Q: What is the starting design, and how does it sit on its target, a DUF4411 family protein from Betaproteobacteria?

Target: MTTIYCIDTSAVIDAGERYYPIDIFPAFWDKLDGLIQDGRLKAPQTLIDELEAKDDAWRAWVYERREQMIWAIDESIQEALSKVMPVYAGVVTNLDSIKGDPFFVAAAMAKGATLITSEKPRKGNVKIPRICDSLGVAWSPMLDVVRFERWRF

Starting minibinder, 68 residues: MKKIYIYRYPSGQLAMLEIENGKKKVYIFDPKKNKWLEVKDPLLLEFLAYYLMNLIKKYGPEVEIIIQ

The two are predicted to dock like this:
């Protein structure tokens, strides 16, 4: 079975601005592009919404690939959101604090994808890794994806 | 008074936010069924209405309809 990934905003920004700047590591982005072309790397439309708010180069990179990369909010994702939201409701009182995070978790759950995130599982936080763990949703930092896929640059 | 907002995501997907006397409803357009599907789960509705209102406030709706 071929692994499908869902990538969140933090992973795109960290990869592009910290770990794999495209001017230094264009081959990394070619590998991500290959996953997108194969239907193996996707995201909910929340990714574009959050990148558009920042008006940066990574918004443009994702926007160009939106037809292959972006999941619409279909019935399966809506069903997953109904399972995800009670978990958030049990740990937050202010929906502002979670922004679009539920969309990423729900998309990964609904599509059987591994969620790529740079967020850290810290004690007491309500970040994606802790929520994924409580829901049995697989998640991974980008470097684990690079190792798993056996990428070489 | 009833307000209806249609928002178009950059992906092309449509969502509708309906506000009548403070009560909110959210619909997601399913192009395969050619239907607006109502979001009925209360927690999901609360979250989606809030998230969609913020997008509309920031970027504007594609369509706004006001019914007195």
């Amino acid at each position: 079975m071929t692994t499908i990934y869902c990538i969140d905003t933090s992973a795109v920004i960290d990869a592009g601005e910290r770990y794999y700047p495209i001017d230094i590591f264009p081959a990394f982005w070619d590998k991500l592009d290959g996953l997108i072309q194969d239907g193996r790397l996707k995201a909910p439309q929340t990714l574009i919404d959050e990148l558009e708010a920042k008006d940066d180069a990574w918004r443009a990179w994702v926007y160009e690939r939106r037809e292959q990369m972006i999941w619409a909010i279909d019935e399966s994702i809506q069903e997953a959101l109904s399972k995800v939201m009670p978990v958030y409701a049990g740990v937050v009182t202010n929906l502002d604090s979670i922004k679009g995070d539920p969309f990423f978790v729900a998309a990964a759950m609904a599509k059987g994808a591994t969620l790529i995130t740079s967020e850290k599982p810290r004690k007491g936080n309500v970040k994606i890794p802790r929520i994924c763990d409580s829901l049995g949703v697989a998640w991974s930092p980008m470097l684990d994806v690079v190792r798993f896929e056996r990428w070489r640059f | 008074m009833k307000k209806i907002y249609i928002y178009r995501y950059p992906s092309g997907q449509l969502a509708m936010l309906e506000i009548e006397n403070g009560k909110k409803k959210v619909y997601i357009f399913d192009p395969k069924k050619n239907k607006w599907l109502e979001v009925k789960d209360p927690l999901l509705l609360e979250f989606l209405a809030y998230y969609l209102m913020n997008l509309i406030k920031k970027y504007g709706p594609e369509v706004e309809i006001i019914i007195q």

A: Every structure and outcome here is a computed prediction, with no assay behind it. The binder's helix lays L43, L44, F47 and L48 across a hydrophobic target patch that includes L81, M85 and F103, while its Y50 and Y51 reach target D96 and G100, respectively. Binder residues 9 to 13 sit around target Q45, and binder K33 forms a salt bridge with target E75.

Q: What does F47S+Y51P do to target engagement?

A: Engagement is probably far weaker. Both binder rings originally rest against target F103, and the mutant cannot be placed reliably. Lost aromatic surface and a proline within the helix are both plausible causes.

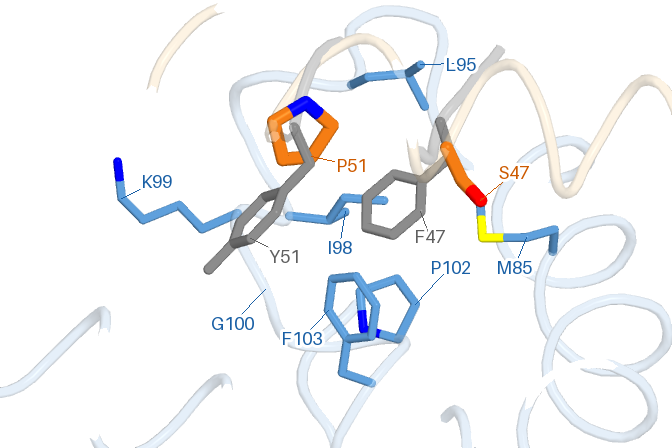
F47S+Y51P overlaid on the earlier pose, with old side chains gray, new ones orange and target residues, including M85 and F103, blue. Each close-up shows one of several predicted models, with close polar atoms joined by dashes; some don't hold up in repeat predictions, and the text doesn't count them.

Q: How does binding shift, if at all, with Y9F+F47M+K58A?

A: It is predicted to shift sharply downward, with no dependable pose. Beforehand, binder Y9 meets target Q45 and D49, binder F47 fills the hydrophobic patch, and binder K58 grazes target A53. The three effects cannot be separated.

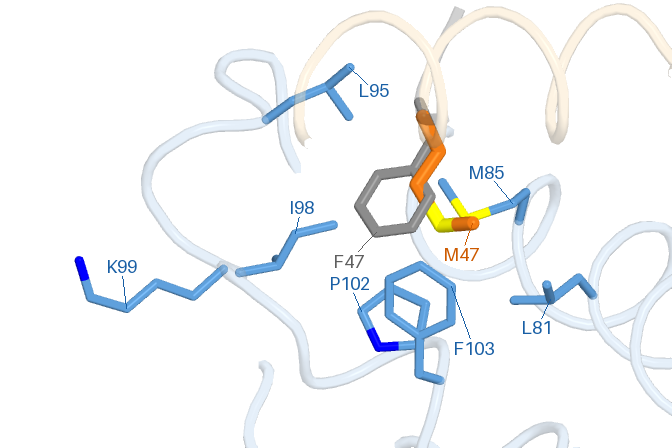
F47M overlaid on the earlier pose, near target M85, P102 and F103.

Q: Does D41Q+L43F+F47L improve, impair or maintain binding?

A: It likely impairs it. Binder position 41 loses a faint touch on target S82, position 43 gives up target P86 and A89, and position 47 loses target M85. Thinner hydrophobic coverage may outweigh a new hydrogen bond from binder Y51 to the backbone of target G100.

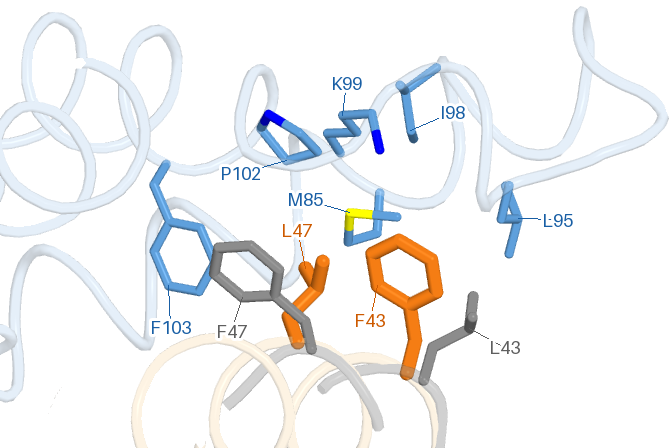
L43F+F47L near target M85, P102 and F103, with the old binder overlaid on the new pose.

Q: Is binding gained or reduced with L37R?

A: Reduced, in the prediction. The leucine lies against target E75, whereas arginine only brushes it, and the salt bridge from binder K33 disappears. In this setting, the added positive charge seems to find no good partner.

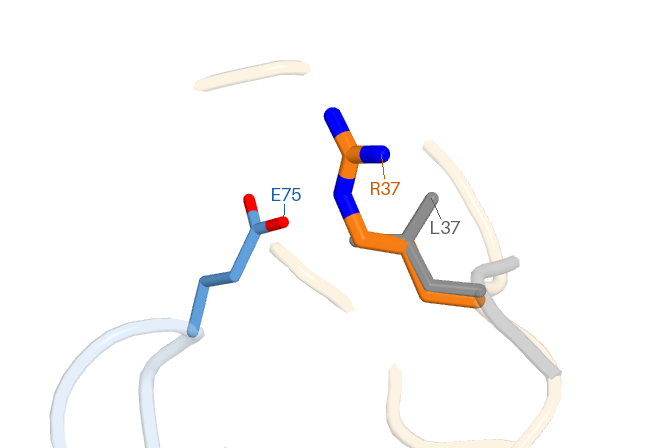
L37R beside target E75.

Q: I'm considering ordering Q13D+L37K+L43Q. Does it bind better or worse than the working design, still the starting sequence?

A: Far worse is the expectation, and no clear pose emerges. Binder Q13 originally hydrogen-bonds to target Q45 and the I73 backbone, while the two leucines cover target E75 and the M85 region. A shorter side chain at 13 and polar replacements for the leucines could each contribute.

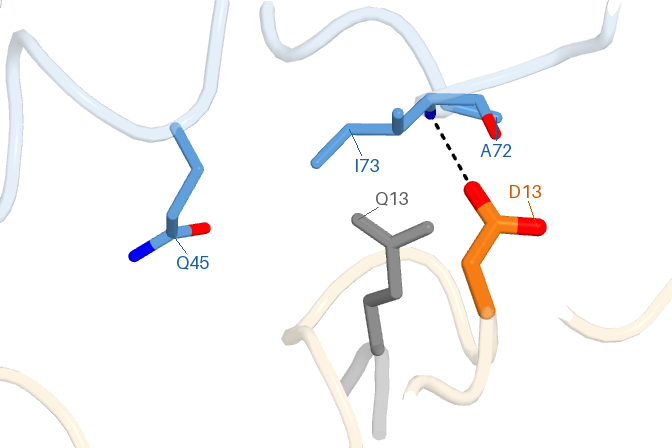
Q13D with target Q45, A72 and I73.

Q: What consequence do you predict for Q13K+I28T?

A: Probably much weaker engagement, without a trustworthy pose. Lysine cannot both donate and accept hydrogen bonds as glutamine does, which may matter beside target Q45. Binder I28 only skims target I73 and Q78, but its replacement could matter too.

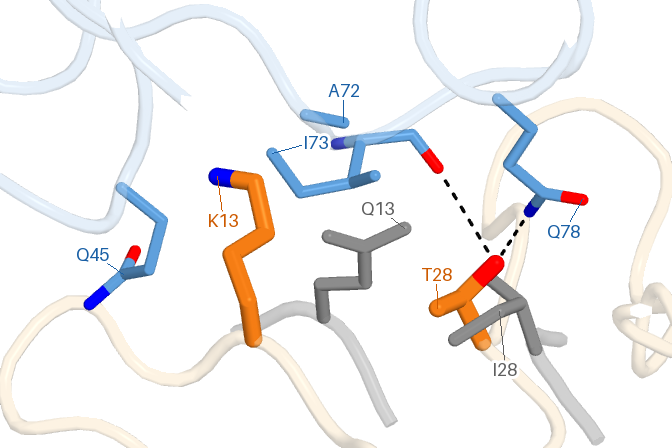
Q13K+I28T with target Q45, A72, I73 and Q78.

Q: Which way, if either, does L48M move binding?

A: Upward, as modelled, so L48M enters the working design. Both side chains lean on target F103. Flexible methionine may fit the ring better, though the contacts alone don't explain the gain.

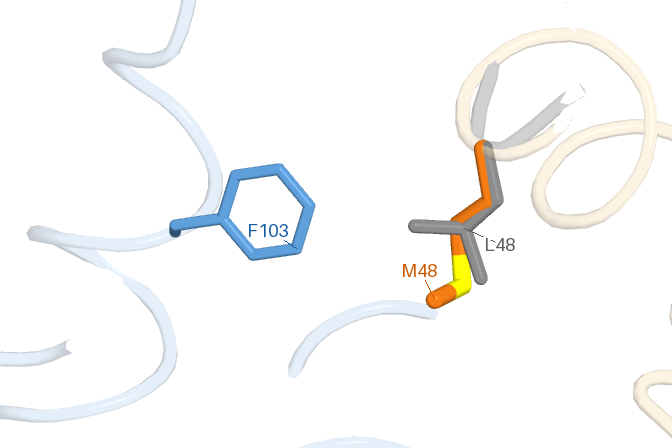
L48M beside target F103.

Q: What is your estimate for L55Q?

A: It likely impairs binding. Glutamine contacts target D49 just as leucine does, so no lost contact accounts for the drop. The position may prefer a nonpolar side chain.

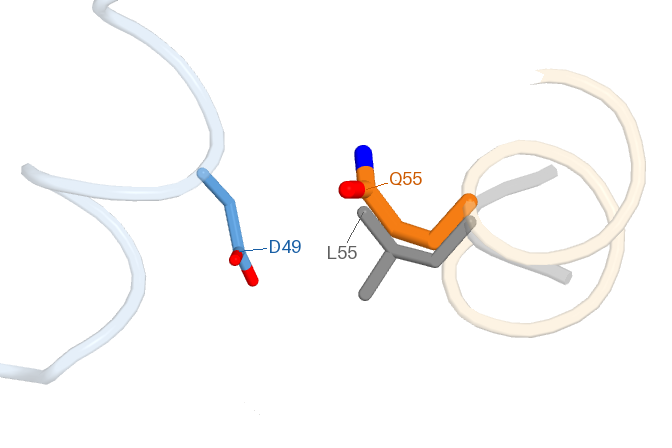
L55Q beside target D49.

Q: Does E46D+M48G gain or lose binding?

A: It is predicted to lose a great deal. The shorter aspartate retains little contact with target L95, and glycine leaves target F103 altogether. Glycine may also loosen the helix, and a new contact between binder S11 and target A72 does not compensate.

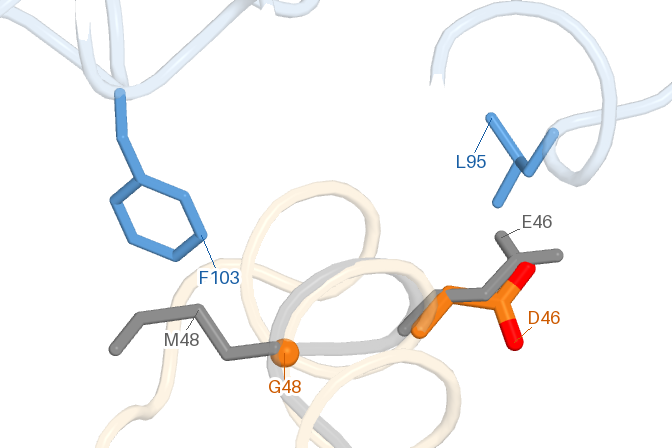
E46D+M48G with target L95 and F103.

Q: Would P10R+P31H+L37R bind better or worse than the working design?

A: Better, by prediction, and all three mutations carry forward. Where proline touches target I48, binder R10 adds hydrogen bonds to the target's I48 and L51 backbones and, through its own backbone, to D49. Binder R37 now hydrogen-bonds to target Q78 and the I73 backbone, while binder position 31 still makes no lasting contact. Binder Y51 also gains a hydrogen bond to target E50. Since L37R alone is unfavorable, its value may depend on context.

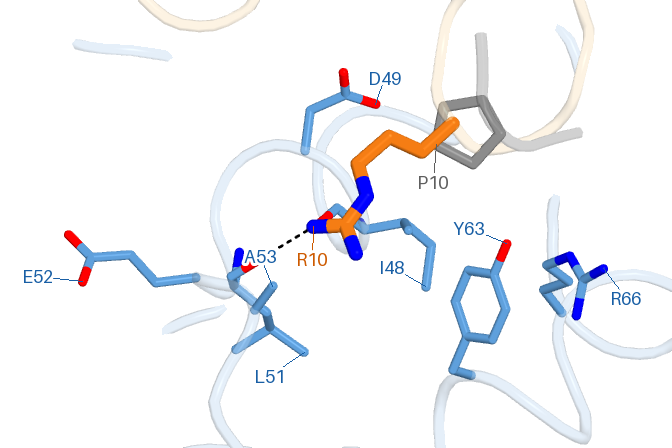
P10R among target I48, D49, L51 and Y63.

Q: How would R37I affect engagement?

A: It probably weakens it. Isoleucine keeps contact with target E75 but cannot make the hydrogen bonds to target I73 and Q78. This suggests that arginine is useful once it reaches those partners.

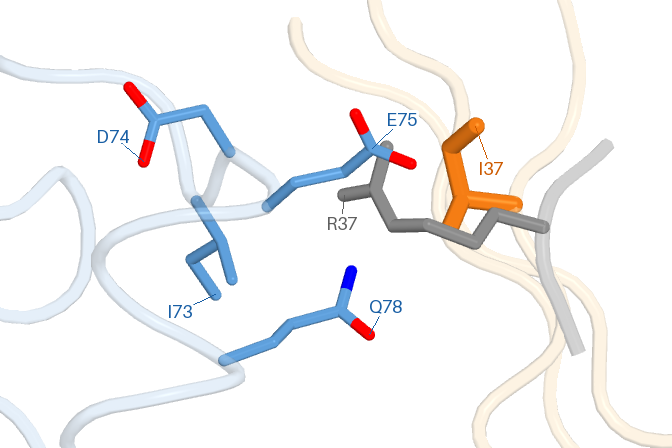
R37I with target I73, D74, E75 and Q78.

Q: Does binding shift with L55D?

A: It shifts far downward in the prediction. Leucine's light touch on target D49 vanishes, and nearby contacts rearrange, with binder R10 no longer packing against that residue. Repulsion between the two aspartates could explain why this costs more than glutamine does.

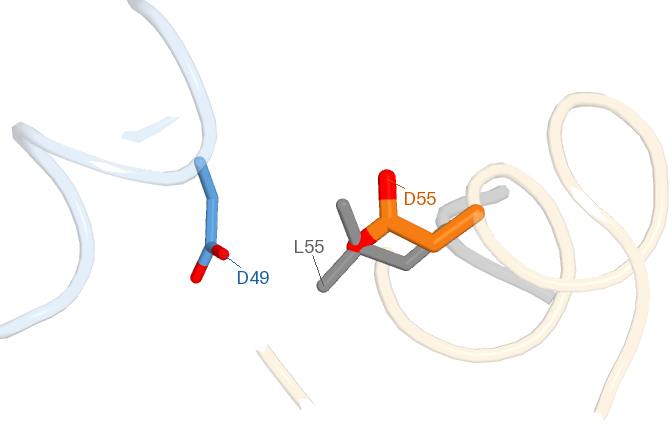
L55D near target D49.

Q: Would Y9F+S11G improve, impair or maintain binding?

A: It likely improves it, and both mutations join the working design. Binder F9 keeps target Q45 and I73 and adds target T46 and D49. Target Q45 trades hydrogen bonds with the binder's S11 and Q13 side chains for bonds to its G11, G12 and Q13 backbone. Glycine may let the turn wrap more closely, though neither mutation is tested alone.

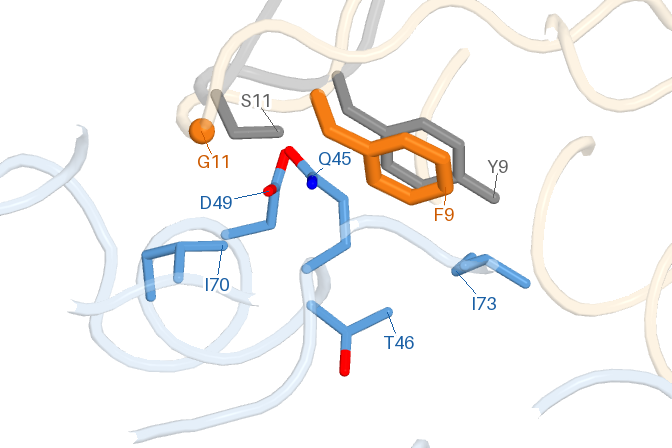
Y9F+S11G with target Q45, T46, D49 and I73.

Q: Is binding gained or reduced with G11Y+L44F+K58N?

A: Predicted binding is greatly reduced, with no settled pose. Tyrosine may crowd the turn around target Q45, and phenylalanine may be too bulky where leucine meets target L81. Binder K58 has only a glancing contact with target E52 to lose.

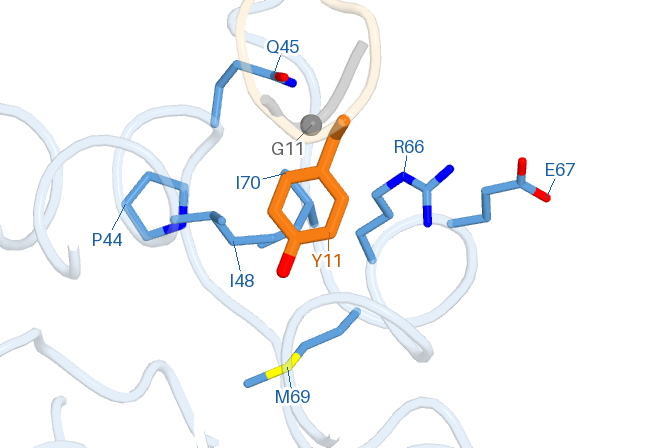
G11Y overlaid on the earlier pose, near target P44, Q45 and I48.

Q: If I order Y51E+K58H+Y59M, should I expect better or worse binding?

A: Expect far worse; the mutant has no reliable placement. Binder Y51 normally spans target T46, K99, G100 and F103 and hydrogen-bonds to target E50, which glutamate might repel. Methionine also lacks the hydroxyl of binder Y59, which bonds to the target D49 backbone, so the blame may be shared.

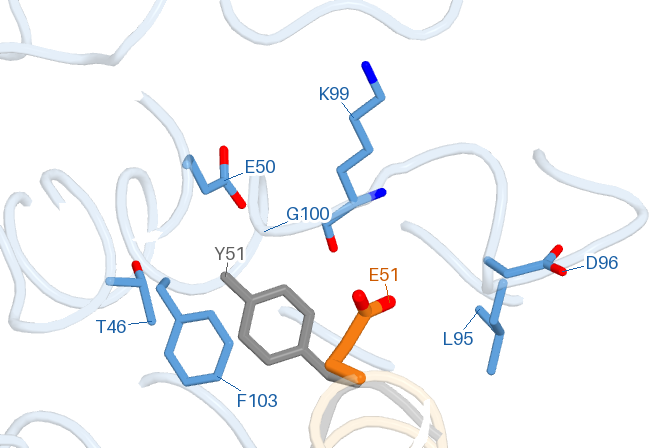
Y51E overlaid on the earlier pose, near target T46, E50, K99 and F103.

Q: What follows for engagement from R10F+L43F?

A: It is probably much weaker. Binder F10 no longer packs against target D49 and Y63, and binder F43 keeps only target A89. The binder's G11 and G12 also lose their bonds to target Q45, suggesting that the disturbance spreads through the turn.

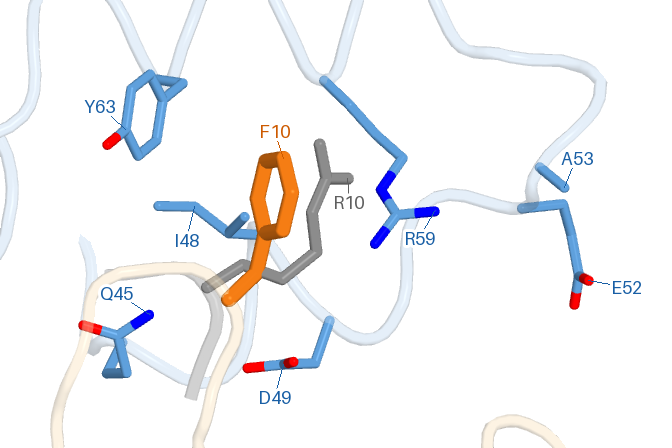
R10F with target Q45, I48, D49 and Y63.

Q: How does binding shift, if at all, with K33G+Y50Q?

A: Steeply downward, as computed, leaving the pose uncertain. Glycine removes the charge that pairs with target E75, and glutamine replaces a tyrosine that both lies against and hydrogen-bonds to target D96. Either loss could be responsible.

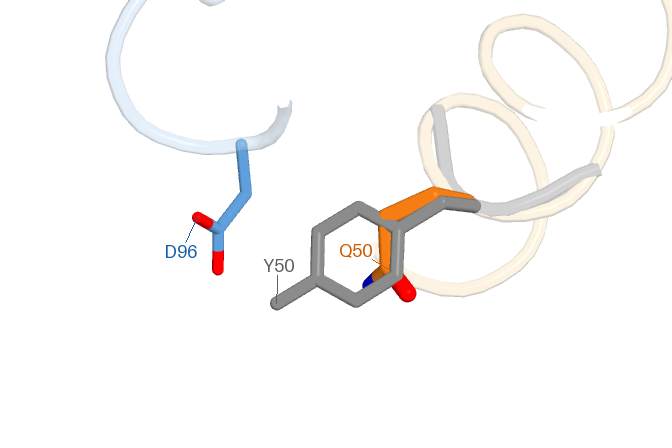
Y50Q overlaid on the earlier pose, beside target D96.

Q: What do you estimate for L43I?

A: It likely maintains binding, and the working design keeps leucine. Isoleucine holds target M85 but drops target P86 and A89. New contacts from binder R37 and E38 to target Q78 may offset that.

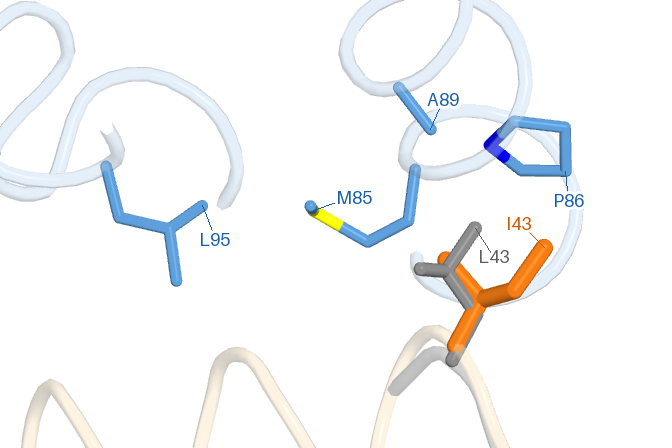
L43I with target M85, P86 and A89.

Q: Does K33W+R37H+L43M gain or lose binding?

A: It is predicted to lose heavily, and no convincing pose forms. Tryptophan cannot keep the salt bridge to target E75, and histidine probably lacks arginine's reach to target I73 and Q78. Methionine's effect near target M85 is not isolated.

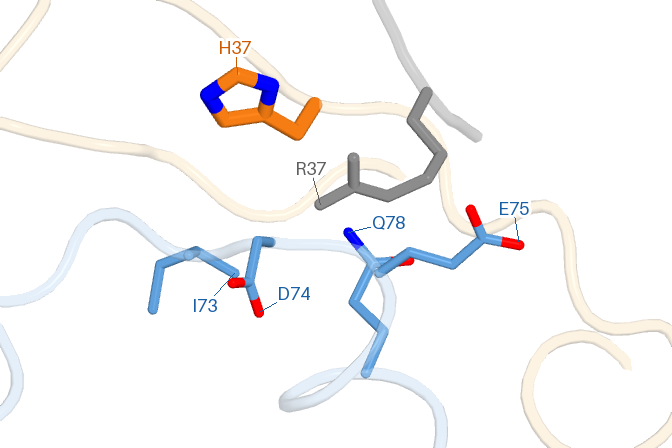
R37H with target I73, D74, E75 and Q78.

Q: Which design is best overall?

A: The one carrying Y9F+P10R+S11G+P31H+L37R+L48M. It is predicted to bind far better than the start, with a confidently modelled interface.

Its sequence: MKKIYIYRFRGGQLAMLEIENGKKKVYIFDHKKNKWREVKDPLLLEFMAYYLMNLIKKYGPEVEIIIQ

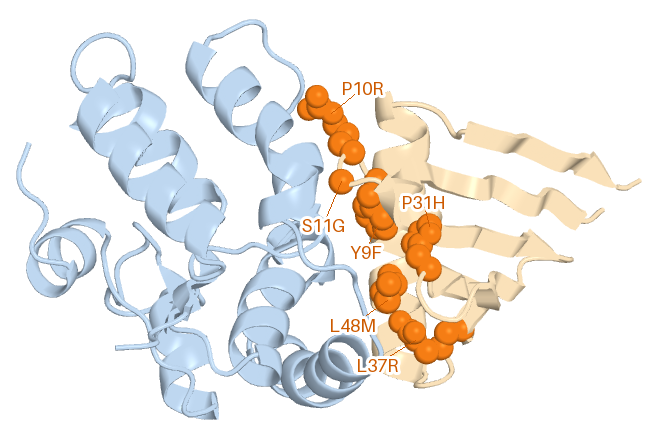
The final complex, with the target pale blue, the binder pale orange and side chains that differ from the start as orange spheres.

Q: So what does this target want from a binder?

A: Around target Q45 and D49, the predictions favor a turn that offers backbone hydrogen bonds, with binder F9, R10, G11 and Q13. Along target I73 to Q78, they favor long, positive side chains at binder 33 and 37, provided the arginine at 37 can reach its hydrogen-bond partners.

On the binder's helix, they favor aliphatic residues at 43 and 44, methionine at 48 against target F103, and aromatic rings at 47, 50 and 51. The evidence is most direct at 37, 43, 48 and 55, where single mutations are compared; the rest comes from combinations.

They disfavor polar or acidic residues at binder 55, beside target D49. Less certainly, they also argue against proline or glycine in the contacting helix, bulky rings at 10, 11, 43 or 44, and giving up the aromatic side chains that cover target F103.